# Mutating a minibinder against Cmr5

The target is the CRISPR type III-B/RAMP module-associated protein Cmr5 from Methanomicrobiales.

Target sequence: MPKNNVLTRNQVRAKIAYNLVSSPEAKGDKDYPKLAKKFPALVHTCGLAQAIAFVRAKEGDTGTVYLNHLSSVMGRSRNDLEERSHSALLPEYQRLSLEAIESASWIKRYAEALLKESEP

Starting binder: SEKEELREELEYLKHLFRFYKNEGAKYSSFSKEELKEIIEFIKKNIEGFEPYLDEEEKKKLEEEFLKQ

Here is the predicted structure of the unmutated complex.
Amino acid sequence: MPKNNVLTRNQVRAKIAYNLVSSPEAKGDKDYPKLAKKFPALVHTCGLAQAIAFVRAKEGDTGTVYLNHLSSVMGRSRNDLEERSHSALLPEYQRLSLEAIESASWIKRYAEALLKESEP
Amino acid sequence: SEKEELREELEYLKHLFRFYKNEGAKYSSFSKEELKEIIEFIKKNIEGFEPYLDEEEKKKLEEEFLKQ
Repeated sequence: MPKNNVLTRNQVRAKIAYNLVSSPEAKGDKDYPKLAKKFPALVHTCGLAQAIAFVRAKEGDTGTVYLNHLSSVMGRSRNDLEERSHSALLPEYQRLSLEAIESASWIKRYAEALLKESEP
Repeated sequence: SEKEELREELEYLKHLFRFYKNEGAKYSSFSKEELKEIIEFIKKNIEGFEPYLDEEEKKKLEEEFLKQ
């Protein structure tokens, strides 16, 4: 059934992602675009919980900013996202992972479109 | 099913509204003006579901999300 008066959840996620990627904290961090571009693949390769753990362990302040953005696109706090990634039973974990991949894909697309990496 | 998918989309928007209304300033990089715009954007998308809801669902939606 066509829903001419409503946006899909992906269009809503896209709107929110655009505004977060346009933020000073994303624009002012030359490592943010690199993380944003690789995170969807990390989830695909390693699973959501491992991808989050990698970002927390390896990406420092950039990782904190990124996970705050990702969780915000998903409508969650970063702590909630992290806790559910550890605790969710399989059906919820699969849905959470799909939501994270879709949200991260929008962040990646806007990072590619709006942010430039400073690579010497 | 299509009806179940429609209701899942609405529940997502309700959750998102509550998040930005209650915690958005703490967890987002949005200015106050941008946050108001995002909240109104979500509210208008919630309103767009009313034609697809029965009368009990409409009443609940209006009471919880569309009053002001």

Every structure and binding outcome here is computed rather than measured.

## Round 1: Phe41 to Lys

Phe41, in the binder's second helix, rests against the target's Leu7, Val12 and Lys15. True or false: the Lys variant binds less tightly than the starting design.

Prediction: True, it binds less tightly.

No reliable bound structure emerges. Lysine probably covers this greasy patch poorly, and brings positive charge near the target's Lys15.

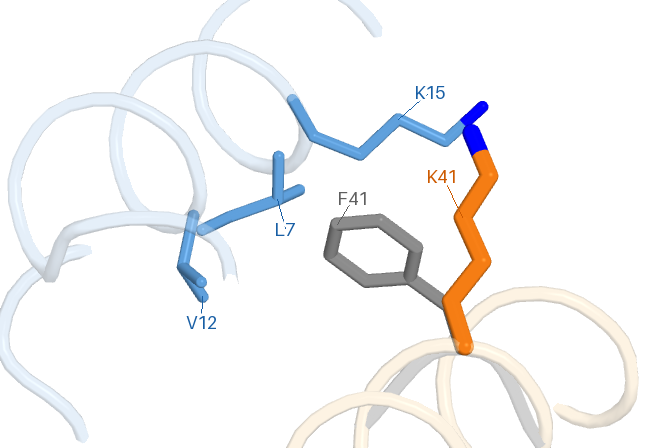
Phe41 to Lys overlaid on the earlier pose, with the old side chain gray, the new one orange and target Leu7, Val12 and Lys15 blue. Here and below, any dashes link polar atoms that lie close in one sampled model; the text follows the consensus of the predictions, so the two can differ.

## Round 2: Gly48 to Trp

Gly48, also in the second helix, only grazes the target's Asn5 and Val6. Should we worry that Trp might wreck binding?

Prediction: Yes, binding is expected to worsen.

The variant's placement is uncertain. There may be too little room for so large a ring.

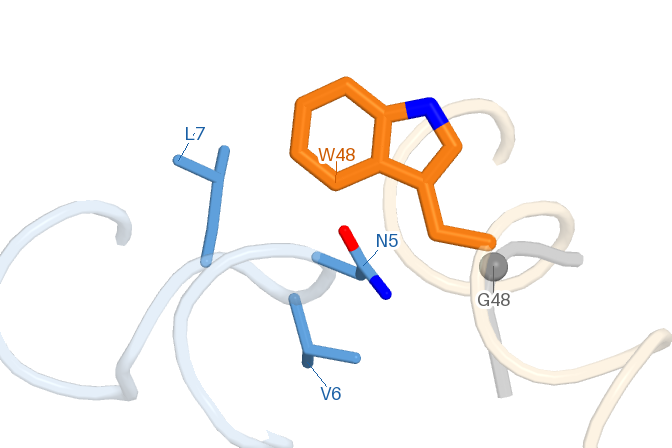
Gly48 to Trp, with target Asn5, Val6 and Leu7.

## Round 3: Phe41 to Trp

What happens to binding when Phe41, lying against the target's Leu7, Val12 and Lys15, becomes Trp?

Prediction: Binding probably improves, and this becomes the working design.

Trp41 meets the same three residues, and its broader ring likely covers them better. Elsewhere, binder Glu8 gains a salt bridge to target Arg9, while binder Glu9 and Tyr12 pick up target Thr8 and Val12, respectively.

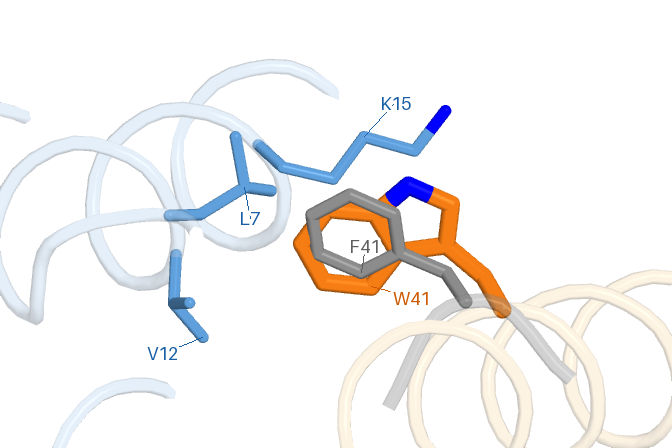
Phe41 to Trp, with target Leu7, Val12 and Lys15.

## Round 4: Phe19 to Met

Phe19, in the binder's first helix, lies along the target's loop at Gly75 and Arg76. True or false: the Met variant binds less tightly than the working design.

Prediction: True, much less tightly.

The modelled complex becomes unreliable. A flat ring may sit against this loop better than a flexible chain can.

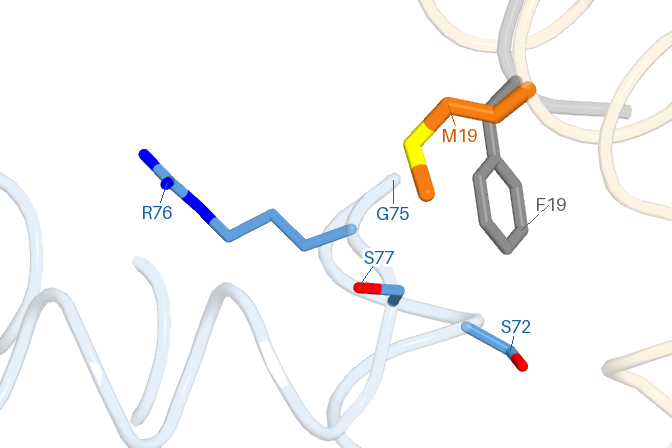
Phe19 to Met, with target Ser72, Gly75, Arg76 and Ser77.

## Round 5: Asn45 to Asp

Asn45, in the binder's second helix, touches the target's Leu7. Is Asp here cause for concern?

Prediction: Yes, binding should fall sharply.

No convincing pose remains. Aspartate keeps the shape but loses a hydrogen-bond donor, and its charge is probably costly to bury beside leucine.

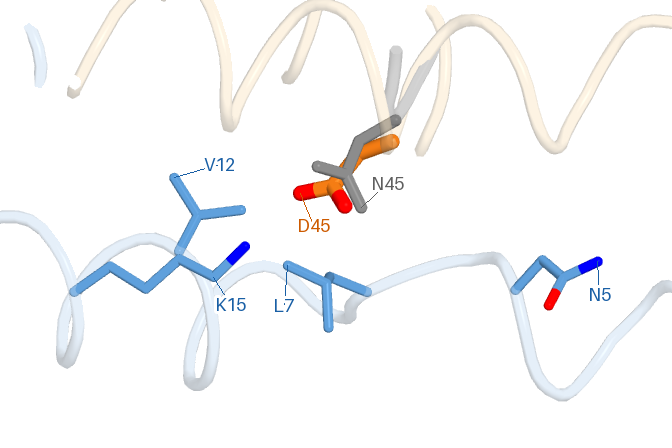
Asn45 to Asp, with target Asn5, Leu7, Val12 and Lys15.

## Round 6: Glu9 to His

Glu9, in the binder's first helix, touches the target's Thr8 and Arg9, forming both a salt bridge and a backbone hydrogen bond with the arginine. What does His do to binding?

Prediction: It probably deteriorates badly.

The variant cannot be placed with confidence. Histidine lacks the negative charge that presumably anchors target Arg9.

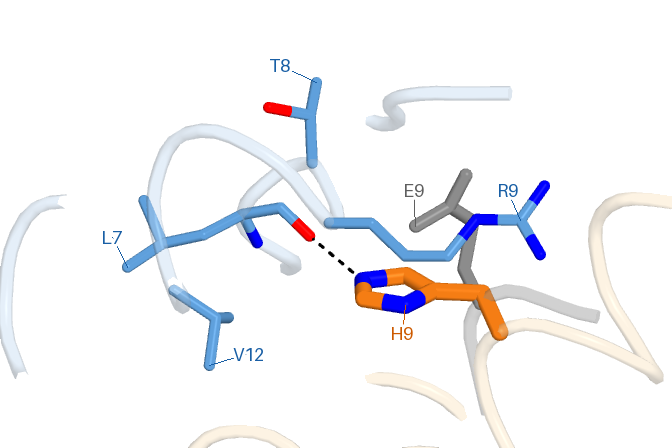
Glu9 to His, with target Leu7, Thr8, Arg9 and Val12.

## Round 7: Tyr20 to Asp

Tyr20, in the first helix, leans on the target's Ile16 and hydrogen-bonds to its Ser72 backbone. True or false: the Asp variant binds less tightly than the working design.

Prediction: True, by a wide margin.

The binding arrangement becomes uncertain. Aspartate is likely too short and polar to replace either interaction.

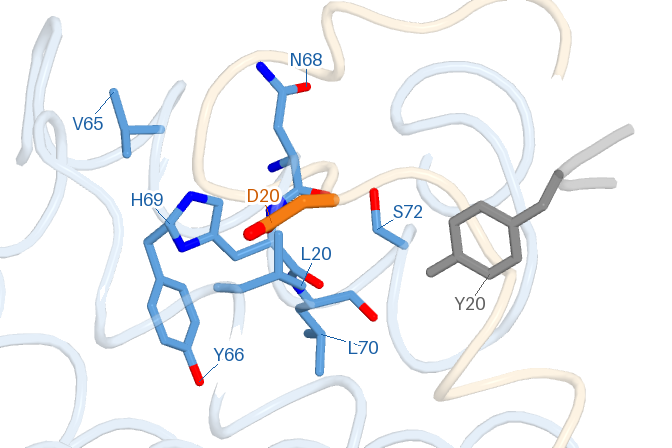
Tyr20 to Asp overlaid on the earlier pose, with target residues including Leu20, His69 and Ser72.

## Round 8: Phe30 to Met

Phe30, in the loop between the binder's helices, nestles against the target's Ile16, Asn19 and Leu20. Could Met spoil binding?

Prediction: Yes, a large loss is expected.

No dependable complex forms in the model. Methionine is hydrophobic too, so the ring's shape or rigidity probably matters.

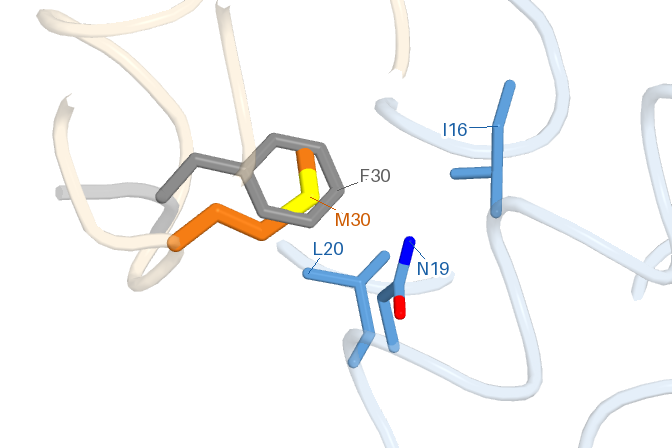
Phe30 to Met, with target Ile16, Asn19 and Leu20.

## Round 9: Ser29 to Pro

Ser29, in the same loop, hydrogen-bonds to the target's Glu25. How does binding respond to Pro?

Prediction: It probably strengthens, and Pro29 joins Trp41 in the working design.

Proline trades the hydrogen bond for packing against the target's Leu20 and His69. It may also stiffen the loop, lowering the cost of binding.

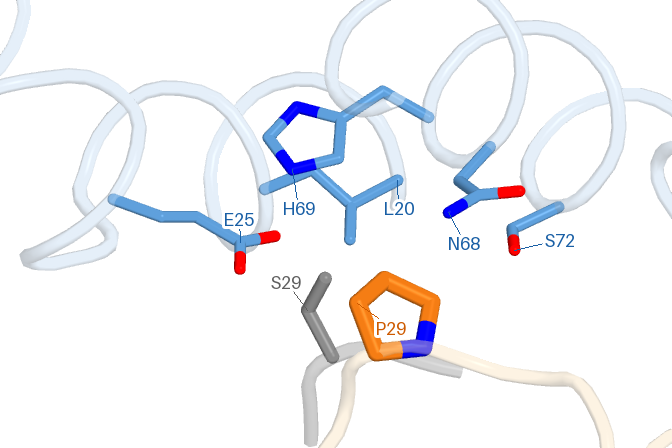
Ser29 to Pro, with target Leu20, Glu25, Asn68, His69 and Ser72.

## Round 10: Glu5 to Arg

Glu5, early in the binder's first helix, has no lasting contact with the target. True or false: the Arg variant binds less tightly than the working design.

Prediction: False; binding is roughly equal, so Glu5 stays.

Arg5 finds no stable partner either, which may explain the indifference. Binder Tyr12 gains a hydrogen bond to target Arg13, while binder Leu16 loses touch with target Ile16.

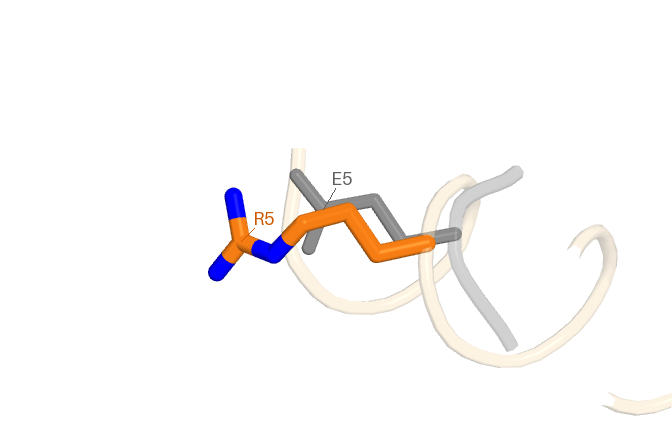
Glu5 to Arg, with no target residue close enough to draw.

## Round 11: Tyr52 to Lys

Tyr52, in the second helix, presses on the target's Val6. Should we be nervous about Lys?

Prediction: Yes, binding should weaken greatly.

The pose can no longer be trusted. Lysine removes an aromatic surface and may be repelled by the target's nearby Lys3.

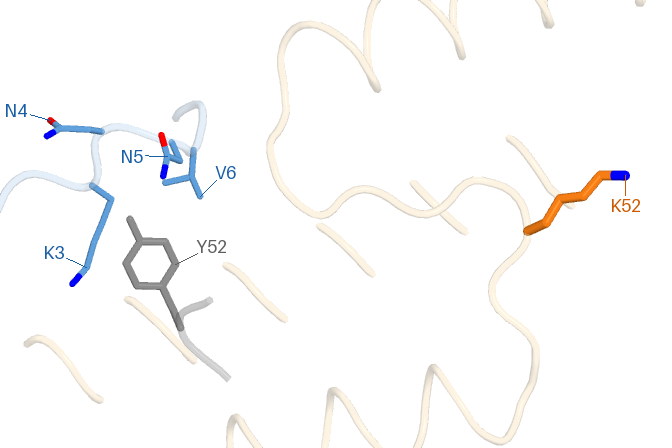
Tyr52 to Lys overlaid on the earlier pose, with target Lys3, Asn4, Asn5 and Val6.

## Round 12: Glu9 to Asp

Binder Glu9 still touches the target's Thr8 and Arg9, with its salt bridge and backbone hydrogen bond to the arginine. What happens to binding with Asp?

Prediction: It probably improves greatly, and Asp9 enters the working design.

Asp9 keeps both bonds and the Thr8 contact, but no longer packs against Arg9. That arginine now gains a salt bridge from binder Glu5 and packing from binder Glu8. The shorter acid may let it settle among all three, preserving the charge that histidine removed.

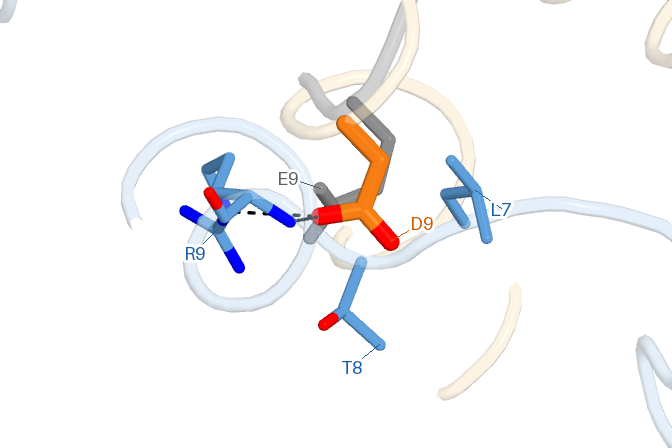
Glu9 to Asp, with target Leu7, Thr8 and Arg9.

## Round 13: Leu16 to Val

Leu16, in the binder's first helix, contacts the target's Ile16. True or false: the Val variant binds less tightly than the working design.

Prediction: True, its grip is weaker.

Valine only brushes the target's Val73 and Gly75, and seems too short to reach Ile16. Binder Tyr20 picks up that contact, while binder Glu8 stops packing against target Arg9.

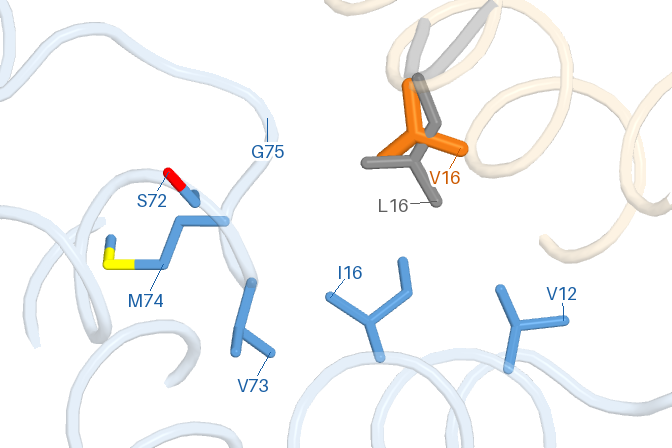
Leu16 to Val, with target residues including Ile16, Val73 and Gly75.

## Round 14: Trp41 to Phe

Binder Trp41 covers the target's Leu7, Val12 and Lys15. Might returning to Phe hurt binding?

Prediction: Yes, binding is expected to decline.

Phe41 keeps Leu7 and Lys15 but loses Val12, and packing on target Arg9 shifts from binder Glu8 to Asp9. As in round 3, the larger ring appears to fill this patch better.

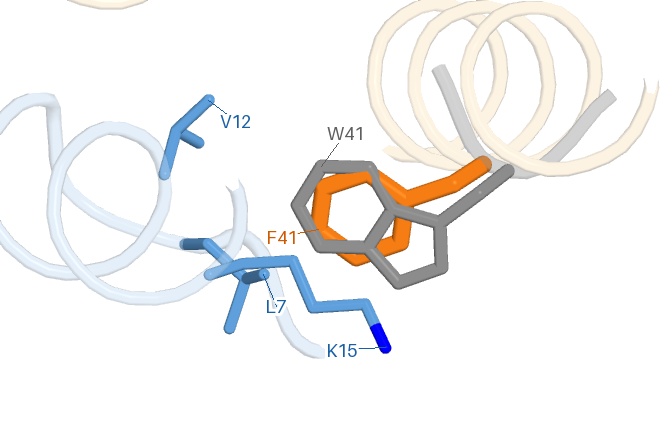
Trp41 to Phe, with target Leu7, Val12 and Lys15.

## Round 15: Tyr12 to Glu

Tyr12, in the binder's first helix, touches the target's Arg9, Val12 and Arg13 and hydrogen-bonds to its Val73 backbone. What does Glu mean for binding?

Prediction: It probably drops steeply.

Glu12 still touches Arg9 and forms a salt bridge with Arg13, but loses Val12 and Val73. Binder Tyr20 gains target Ile16, and binder Glu8 loses its Arg9 packing. One charge pair apparently cannot replace tyrosine's ring and hydroxyl.

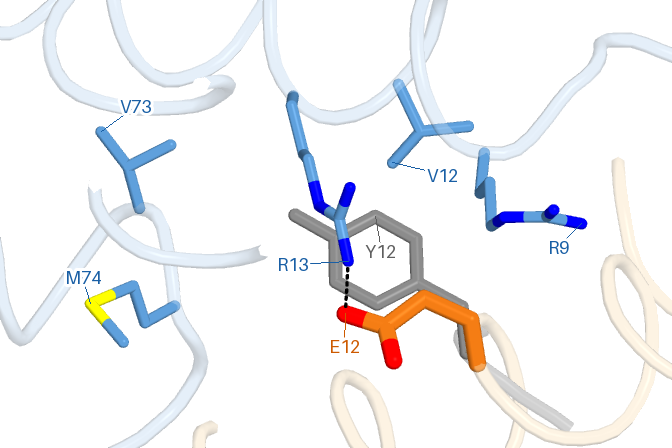
Tyr12 to Glu, with target Arg9, Val12, Arg13, Val73 and Met74.

## Round 16: Glu5 to Lys

Binder Glu5 now forms a salt bridge with the target's Arg9. True or false: the Lys variant binds less tightly than the working design.

Prediction: True, far less tightly.

Lys5 makes no sustained contact. A positive charge was tolerated in round 10, before this bridge existed, so the position likely matters more since Asp9 arrived.

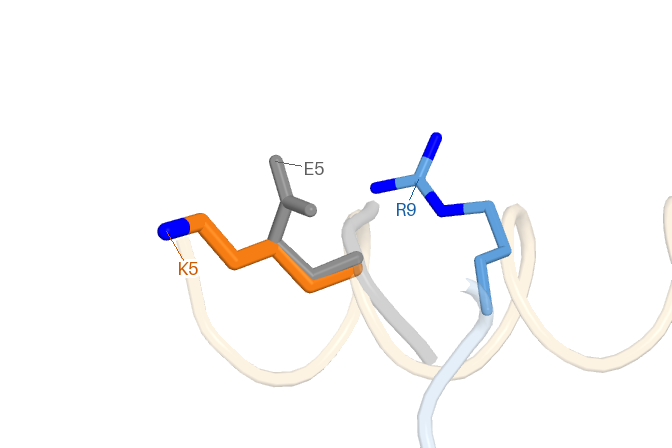
Glu5 to Lys, with target Arg9.

## The resulting design

The best design carries Glu9 to Asp, Ser29 to Pro and Phe41 to Trp. Its interface is confidently modelled, and it is predicted to bind far better than the starting binder.

Final binder: SEKEELREDLEYLKHLFRFYKNEGAKYSPFSKEELKEIIEWIKKNIEGFEPYLDEEEKKKLEEEFLKQ

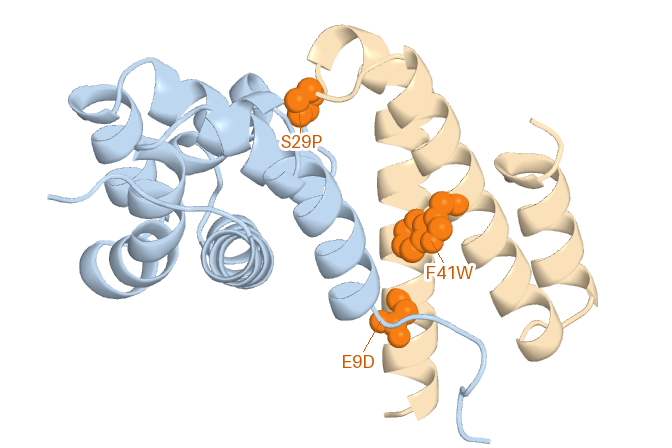
The final complex, with the target pale blue, the binder pale orange and the mutated side chains as orange spheres.

## What Cmr5 wants from a binder

The predictions favor acids around the target's Arg9: a short Asp at binder position 9, supported by Glu5 and Glu8. They disfavor His at 9 and, once Asp9 is present, Lys at 5.

Elsewhere they mostly favor rings and nonpolar packing. Binder Trp41 suits the target's Leu7, Val12 and Lys15, while Leu16, Pro29 and Phe30 cover its Ile16 and Leu20 face. Binder Tyr12 and Tyr20 hydrogen-bond to the target backbone, Phe19 lies along its Gly75 loop, and Tyr52 meets its Lys3 and Val6.

On the binder, the predictions argue against replacing aromatics with charged residues or methionine, shortening Leu16, swapping neutral Asn45 for Asp, and crowding position 48 with Trp.